# Editing an antibody Fv against a YugN-like protein

The surface this antibody covers is a patch of strands and neighboring loops, with the end of a helix at one edge. It belongs to a YugN-like family protein from Paenibacillus, and the binder is an Fv with heavy (HC) and light (LC) variable domains. Every structure and binding outcome here is a computed prediction, and none has been measured in an assay.

Target sequence: MIIENTGLNGVQSELFHLDESAEKLGFVRWQWEYYRATYDLKLEDKATNSEYFLRINTRAVEGKLESPHAVLAIEAVYIGRATFPHGMEYESPVPQPILNTATQRLQQLKQLLD

Starting design: VH: QVQLQESGPGLVKPSETLSLTCTVSGFSISDNSFHWVRQAPGKGLEWLGVISSDGVDSYNTPFTSRLTISVDTSKNQFSLKLSSVTAADTAVYYCARRVDNVLDHWGQGTLVTVSS VL: EIVLTQSPDFQSVTPKEKVTITCRASQSIGSNLHWYQQKPDQSPKLLIKHGSKLESGIPSRFSGSGSGTDFTLTINSLEAEDAATYYCQQSKYWPATFGQGTKLEIK

Here is the predicted structure of the unmutated complex.
């Protein structure tokens, strides 16, 4: 599902600063092209023995992602259930404890990017 | 000494394309980004878009269909093209350098008038 | 898109007075707020960066304060040469946006 009203959509940051801030909160950056990256956080629900990914999609607005001074803008934030082996699906309901943890991490990220 | 200088025609007819060049001197444009900002007469500043020296461009939403920004590193130049102009595009056009998330150096600006 | 609202739009001022200009952001931008001065028929000039950092070569009578949504530019002892239009600009959110400007004129 898309997480709305996070205050993160449109936030821009230099790549090096976004990497440092996201890493402090457990996110891992994935990059498939020079102009786009995602930041993923794995969240485990022990009650159902299921895994979820909190995903932050970004786009380069200045420079290519090979430069630590490239500037990324956050486009959207998603959460979905992890699927084997490395996939994600968005149709399963997300447990409220997982949503609460995701919201807390997003607020912490927003503060680090201030 | 960093200097930016806008140049181009001061008069453009409606429906035609406005073309401007920003010439940079006093440093290499490598590893830098450059912004275009305009100011209609008696009005405030409006951000148009940005290009980095490696060619990544981004445009303010109202301009995505009409605005093209390009770079020529061999000439130390950036260019702006705004298509299908109207009287509302009459403004002073500035190029500016970004360092540390601020526009620290601005060109002197060039007035472009859109008139028949 | 972040809307920056400056106050006042216009102020007639006397030399040596303390002048205060405000900028309010439509949502929190941290300290990502910068101030520019534009004298008549000139290009904008950077004064204050990151809320409160004075740019090199700018007189110490200029200062900036604030964070989050409310920012202030202060001129502690106004000089005649400070008659200009002042703009705030935010860099936290794409796209970059400017305040509408505050014009200072000498009485």
């Amino acid at each position: 599902m898309i997480i709305e009203n996070t205050g993160l959509n449109g936030v821009q940051s230099e790549l090096f600063h976004l990497d440092e801030s996201a890493e402090k909160l457990g996110f891992v950056r994935w990059q498939w092209e020079y102009y786009r990256a995602t930041y993923d956080l794995k969240l485990e629900d022990k009650a159902t023995n299921s895994e979820y990914f909190l995903r932050i999609n970004t786009r380069a607005v200045e420079g290519k992602l090979e430069s630590p001074h490239a500037v990324l803008a956050i486009e959207a934030v998603y959460i979905g259930r992890a699927t084997f082996p490395h996939g994600m699906e968005y149709e399963s309901p997300v447990p409220q404890p997982i949503l609460n943890t995701a919201t807390q991490r997003l607020q912490q990220l927003k503060q680090l990017l201030d | 000494q960093v200097q930016l200088q806008e140049s181009g025609p001061g008069l453009v007819k409606p429906s035609e394309t406005l073309s401007l060049t920003c010439t940079v001197s006093g440093f290499s444009i490598s590893d830098n980004s450059f912004h275009w900002v305009r100011q209609a007469p008696g009005k405030g500043l409006e951000w148009l878009g940005v290009i980095s020296s490696d060619g990544v461009d981004s445009y303010n939403t109202p301009f995505t269909s009409r605005l093209t920004i390009s770079v020529d590193t061999s000439k130390n130049q950036f260019s702006l093209k705004l298509s299908s102009v109207t009287a509302a595009d009459t403004a002073v056009y500035y190029c500016a350098r970004r360092v540390d998330n601020v526009l620290d150096h601005w060109g002197q600006g060039t007035l472009v008038t859109v008139s028949s | 898109e972040i809307v920056l609202t400056q106050s006042p739009d216009f102020q007639s001022v006397t030399p040596k007075e303390k002048v205060t200009i405000t900028c309010r952001a439509s949502q929190s931008i941290g300290s990502n707020l910068h101030w520019y001065q534009q004298k008549p028929d000139q290009s904008p000039k950077l004064l204050i960066k990151h809320g409160s950092k004075l740019e090199s070569g700018i007189p110490s009578r200029f200062s900036g304060s604030g964070s989050g949504t409310d920012f202030t530019l202060t001129i502690n002892s106004l000089e005649a040469e400070d008659a200009a239009t002042y703009y705030c600009q935010q860099s936290k959110y794409w796209p970059a946006t400017f305040g509408q400007g505050t014009k200072l004129e000498i009485k």

Numbering runs sequentially along each chain and follows no antibody scheme. Binder residues carry HC or LC, and residues without a chain label are the target's. Each mutant is made from and compared with the current lead, which at first is the starting design.

## LC Y93Q

Q: Does LC Y93Q do anything to binding at all?

A: Yes, it is predicted to weaken it greatly, and the edit is dropped. LC Tyr93, in CDR-L3, lies against the target's Gly7, Gly10 and Val11 and hydrogen bonds to the Gly7 backbone. With glutamine, the complex has no reliable predicted arrangement. Glycines leave backbone exposed, and a broad aromatic ring probably covers it better than a flexible polar chain.

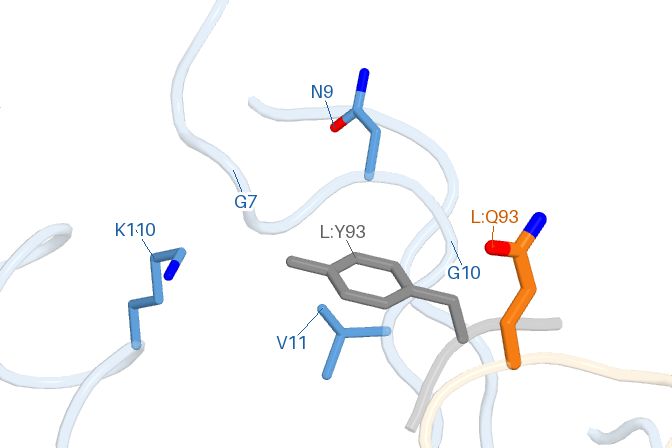
LC Y93Q, with the old side chain in gray, the new one in orange, and target residues including Gly7, Gly10 and Val11 in blue. Throughout, dashed lines are the polar contacts of just the one model drawn; the text counts only contacts that most of the models share.

## LC K92I

Q: Does LC K92I make this a better binder?

A: No, it is predicted to make a far worse one, so the current lead stays. LC Lys92, in CDR-L3, touches Val11, pairs backbones with Gln12, hydrogen bonds to the Leu113 backbone and forms a salt bridge with Asp114. The mutant cannot be placed with confidence, leaving the cause uncertain. Isoleucine branches close to the main chain and may crowd the pairing with Gln12.

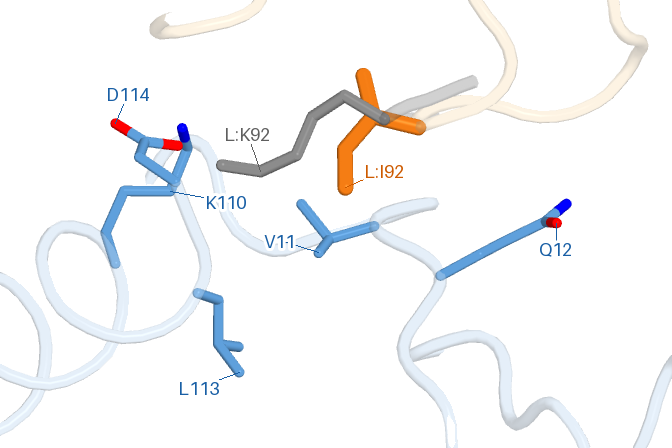
LC K92I beside the target's Val11, Gln12, Leu113 and Asp114.

## HC S58D + LC N32K

Q: Should I expect HC S58D + LC N32K to leave binding intact, or change it?

A: Expect a change for the worse, and the pair is set aside. In CDR-H2, HC Asp58 still touches Val61 but trades serine's hydrogen bond to that backbone for a salt bridge with Arg59. In CDR-L1, LC Lys32 only grazes Leu113 and Asp114, as asparagine does. HC His35 also gains a hydrogen bond to Glu62. Stripping water from the aspartate may cost more than its bridge returns, though neither edit is tested alone.

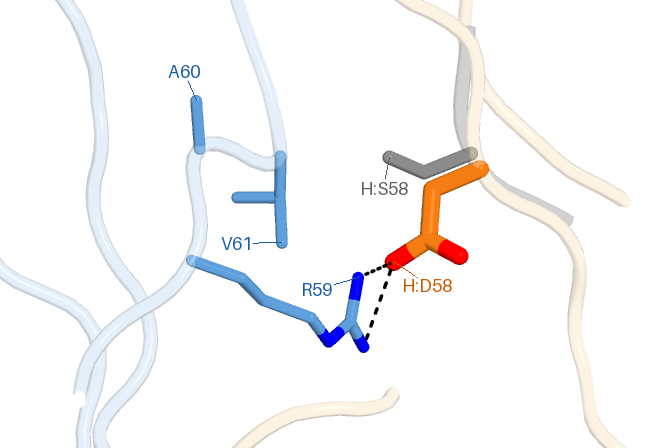
HC S58D with the target's Arg59, Ala60 and Val61.

## HC V56F

Q: Is the HC V56F mutant likely to gain or lose affinity?

A: It is predicted to gain affinity, and it becomes the current lead. HC Val56, in CDR-H2, rests on Tyr35, Glu62, Gly63 and Lys64. Phenylalanine keeps these and reaches Ala60 and Val61, suggesting that the ring fills space valine leaves open. Nearby contacts shift too: HC Ser33 packs against Glu62 and HC His35 hydrogen bonds to it, while HC Ser52 and HC Asp54 loosen their hold on Gly63.

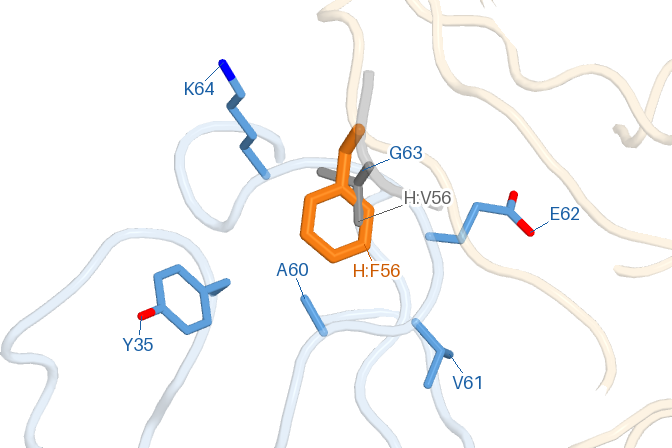
HC V56F with the target's Tyr35 and the stretch from Ala60 to Lys64.

## LC N32K + LC K92L

Q: Does LC N32K + LC K92L have any effect on binding?

A: Yes, it strengthens predicted binding, and both edits are carried forward. LC Leu92 keeps the Val11 contact and the backbone pairing with Gln12, but gives up lysine's bonds to Lys110, Leu113 and Asp114. LC Lys32 now lies against Asp114 and hydrogen bonds to its backbone. The two seem to divide the work, with a nonpolar side chain at Val11 and a lysine reaching the target's chain end from another loop.

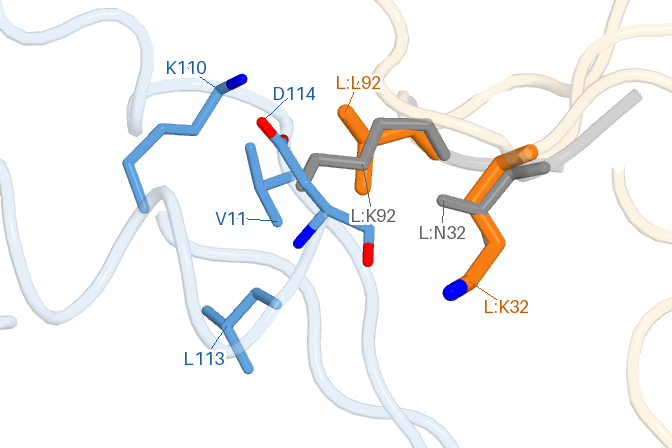
LC N32K + LC K92L near the target's Val11, Lys110, Leu113 and Asp114.

## HC D54I + LC Y93L

Q: Is the antibody a better binder with HC D54I + LC Y93L?

A: No, it is modelled as a far worse one, and neither edit is kept. In the current lead, HC Asp54 in CDR-H2 hydrogen bonds to the Lys64 backbone, while LC Tyr93 covers Gly7, Asn9, Gly10 and Val11. The mutant finds no dependable fit. Neither new side chain can hydrogen bond, and leucine lacks the flat ring, so either edit could be responsible.

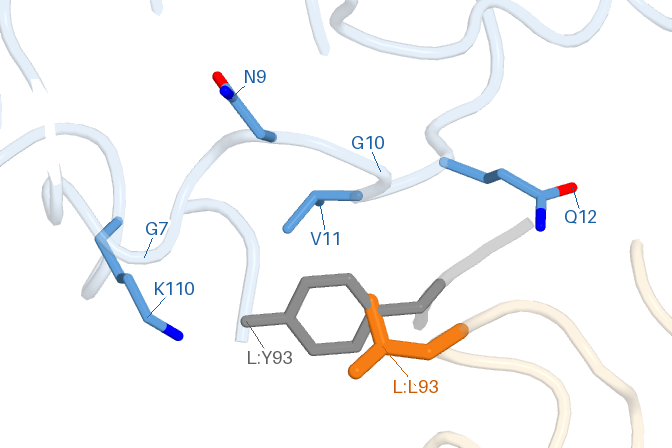
LC Y93L beside the target's Gly7, Asn9, Gly10 and Val11.

## LC L92K

Q: Should I expect the reversal LC L92K to preserve binding, or change it?

A: Expect it to change for the worse, so leucine stays. Lysine recovers the Asp114 salt bridge and the Leu113 backbone bond, while HC Arg98 loses a hydrogen bond to the His69 backbone. This single edit shows that the predictions prefer leucine when LC Lys32 is present. Perhaps a second lysine near Asp114 adds little, while leucine better suits Val11.

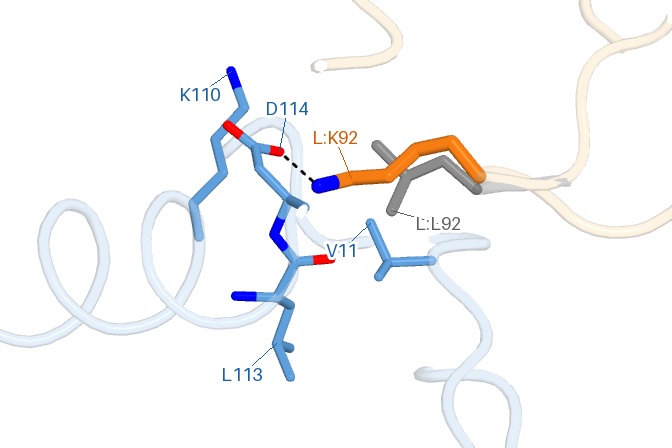
LC L92K with the target's Val11, Leu113 and Asp114.

## LC W94L + LC A96Y

Q: Is LC W94L + LC A96Y likely to raise or lower affinity?

A: It is predicted to lower it sharply, and the pair is discarded. In CDR-L3, LC Trp94 pairs backbones with Gly10 and leans on Gln12 and Val61, while LC Ala96 just brushes Gln12. No trustworthy complex emerges for the mutant. Leucine may be too small to span the two target strands, or tyrosine too large for alanine's space.

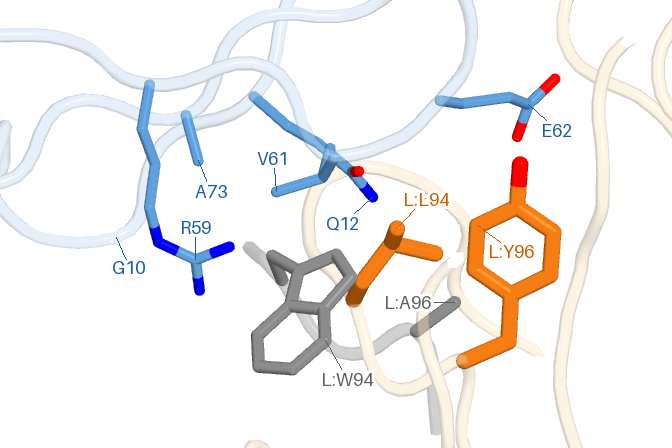
LC W94L + LC A96Y laid onto the earlier design's pose, near the target's Gly10, Gln12 and Val61.

## HC V50R + HC S52L

Q: Does HC V50R + HC S52L do anything to binding?

A: Yes, computed binding is much weaker, and the current lead stands. In CDR-H2, HC Val50 sits against Glu62 and HC Ser52 hardly meets Gly63. Arginine near a glutamate sounds attractive, yet the mutant has no convincing placement. Both edits add bulk, and with HC Arg98 already paired to Glu62, there may be no room for another large cation.

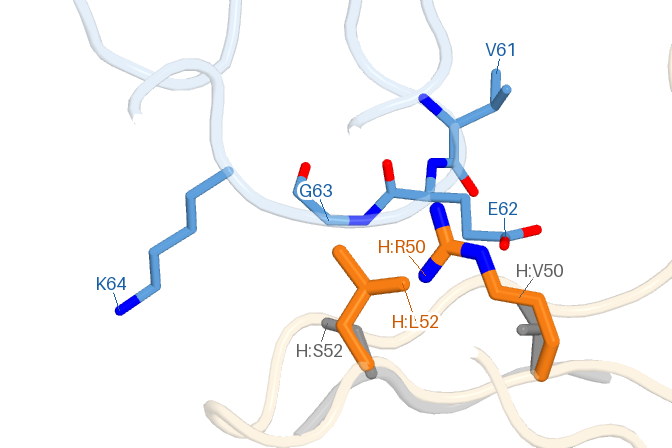
HC V50R + HC S52L laid onto the earlier design's pose, with the target's Val61 through Lys64.

## HC D54E

Q: Does HC D54E improve this binder?

A: No, it is predicted to make it worse, so aspartate stays. Glutamate still touches Lys64 but loses the hydrogen bond to its backbone, and the bond from HC Arg98 to His69 also goes. Since the charge is unchanged, reach is the likely issue: an extra methylene can carry a carboxylate past its partner.

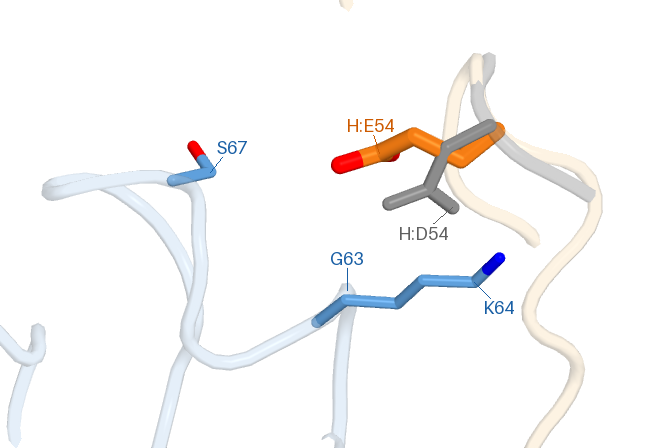
HC D54E near the target's Gly63, Lys64 and Ser67.

## HC S52Q + LC K32N

Q: Should I expect binding to hold or shift with HC S52Q + LC K32N?

A: Expect a large shift for the worse, and both edits are dropped. HC Gln52 gains packing and a hydrogen bond at the Gly63 backbone, but LC Asn32 loses lysine's grip on Asp114. The bonds from HC His35 to Glu62 and HC Arg98 to His69 also disappear. Glutamine may displace its neighbors, though that cannot be separated from the loss of the lysine.

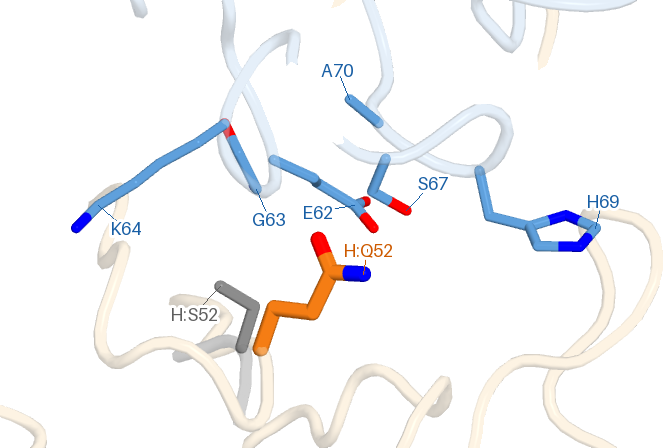
HC S52Q with the target's Glu62, Gly63, Lys64 and His69.

## HC F56S

Q: Is the HC F56S mutant likely to gain affinity or lose it?

A: It is predicted to lose affinity, so phenylalanine stays. Serine hydrogen bonds to Tyr35 and touches Gly63, and HC Ser52 regains its bond to the Gly63 backbone. However, the ring's contacts with Ala60, Val61, Glu62 and Lys64 vanish. Together with the valine comparison, this suggests that broad coverage matters more here than added polar bonds.

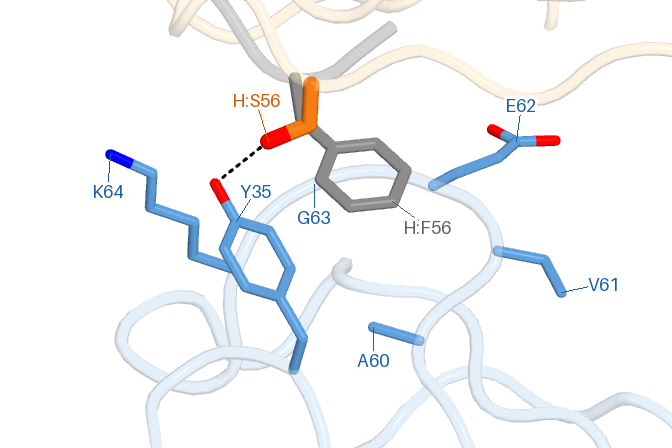
HC F56S beside the target's Tyr35 and Ala60 through Lys64.

## HC F56Y + HC R98H

Q: Does HC F56Y + HC R98H affect binding at all?

A: Yes, it severely weakens predicted binding, and neither edit is kept. HC Arg98, in CDR-H3, forms salt bridges with Glu14 and Glu62 and bonds to the His69 backbone. Histidine is shorter and mostly neutral, so it probably cannot do the same. Tyrosine adds a hydroxyl to the closely packed HC Phe56 ring, which could also matter. The mutant's position on the target is uncertain, and the two effects remain entangled.

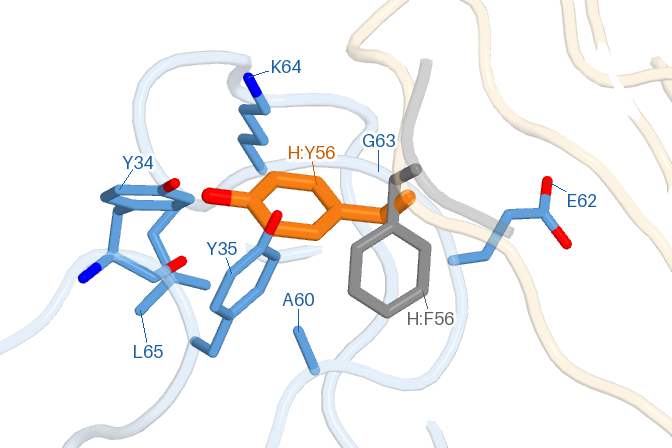
HC F56Y laid onto the earlier design's pose, near the target's Tyr34, Tyr35, Glu62 and Lys64.

## HC S52A + HC N101M

Q: Does HC S52A + HC N101M make a better binder?

A: Yes, it is predicted to, and this mutant becomes the current lead. HC Asn101, in CDR-H3, has no consistent target contact, whereas methionine settles against Gln12, Glu14 and Val71. HC Ala52, like serine, only skims Gly63, and HC Phe56 now also reaches Tyr34. Methionine's flexible, nonpolar chain plausibly suits valine and the carbon stems of its polar neighbors, but the gain belongs to the pair.

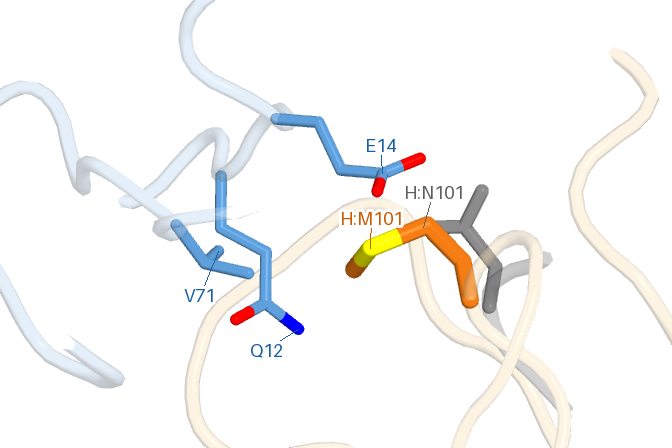
HC N101M with the target's Gln12, Glu14 and Val71.

## LC Y93N

Q: Should I expect LC Y93N to leave binding as it is, or change it?

A: Expect it to become far worse, so tyrosine stays. The edit removes the ring covering Gly7, Gly10 and Val11, and no reliable binding geometry is found. As with glutamine, an amide can offer hydrogen bonds but apparently cannot replace tyrosine's shape.

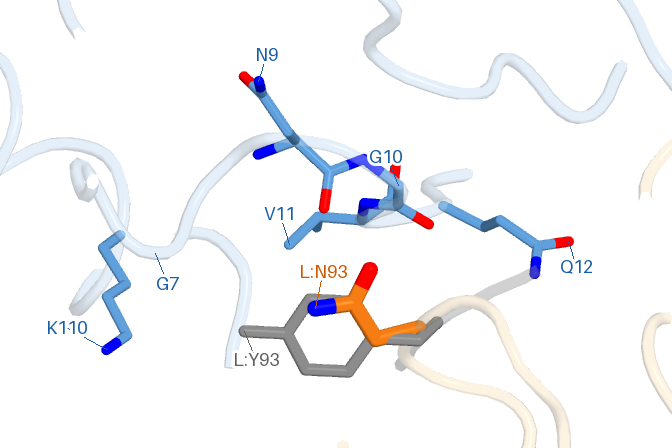
LC Y93N near the target's Gly7, Gly10 and Val11.

## HC R98Y

Q: Is HC R98Y likely to add affinity or take it away?

A: It is predicted to cause a large loss, and arginine is retained. Tyrosine cannot form the salt bridges to Glu14 and Glu62, and the mutant has no well-defined place on the target. This single edit supports the inference that the acidic patch needs a long, positively charged partner.

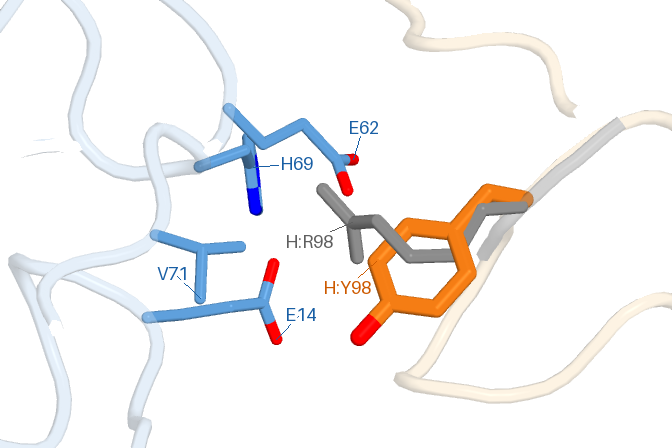
HC R98Y laid onto the earlier design's pose, with the target's Glu14, Glu62, His69 and Val71.

## HC S52A + HC V56F + HC N101M + LC N32K + LC K92L

The best design overall carries these five edits and is predicted to bind far better than the start, with a confidently modelled interface.

Final design: VH: QVQLQESGPGLVKPSETLSLTCTVSGFSISDNSFHWVRQAPGKGLEWLGVIASDGFDSYNTPFTSRLTISVDTSKNQFSLKLSSVTAADTAVYYCARRVDMVLDHWGQGTLVTVSS VL: EIVLTQSPDFQSVTPKEKVTITCRASQSIGSKLHWYQQKPDQSPKLLIKHGSKLESGIPSRFSGSGSGTDFTLTINSLEAEDAATYYCQQSLYWPATFGQGTKLEIK

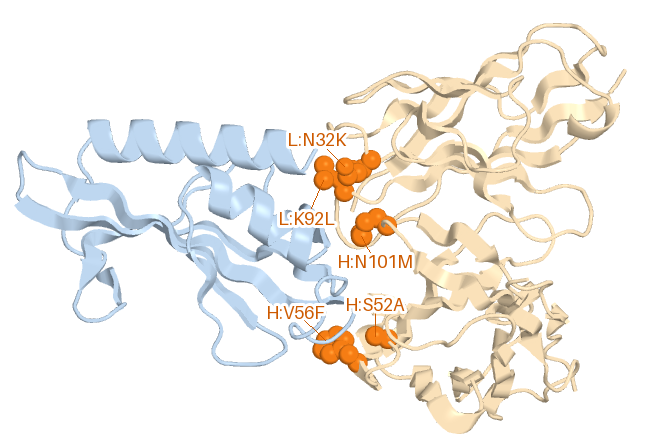
The whole final complex, with the target in pale blue, the binder in pale orange and side chains that differ from the start as orange spheres.

## What this target wants from a binder

On the heavy chain, the predictions favor a long positive side chain, HC Arg98, between the target's Glu14 and Glu62, with HC Ser33 and HC His35 adding hydrogen bonds to Glu62. They favor the broad ring of HC Phe56 by Tyr35 and the short reach of HC Asp54 to the Lys64 backbone. Nonpolar HC Met101 and small HC Ala52 are favored as a pair.

On the light chain, they favor CDR-L3 pairing backbones with Gly10 and Gln12, aromatic LC Tyr93 over the glycines, and LC Leu92 on Val11 while LC Lys32 holds Asp114.

The predictions argue against removing the rings of LC Tyr93 or HC Phe56, replacing HC Arg98, lengthening HC Asp54 or putting isoleucine at LC position 92. Paired edits suggest, less certainly, keeping LC Trp94 and HC Ser58 and avoiding bulk at HC positions 50 and 52 and LC position 96. A new salt bridge or hydrogen bond is not enough reason to keep an edit, since several mutants gain one and still lose predicted affinity.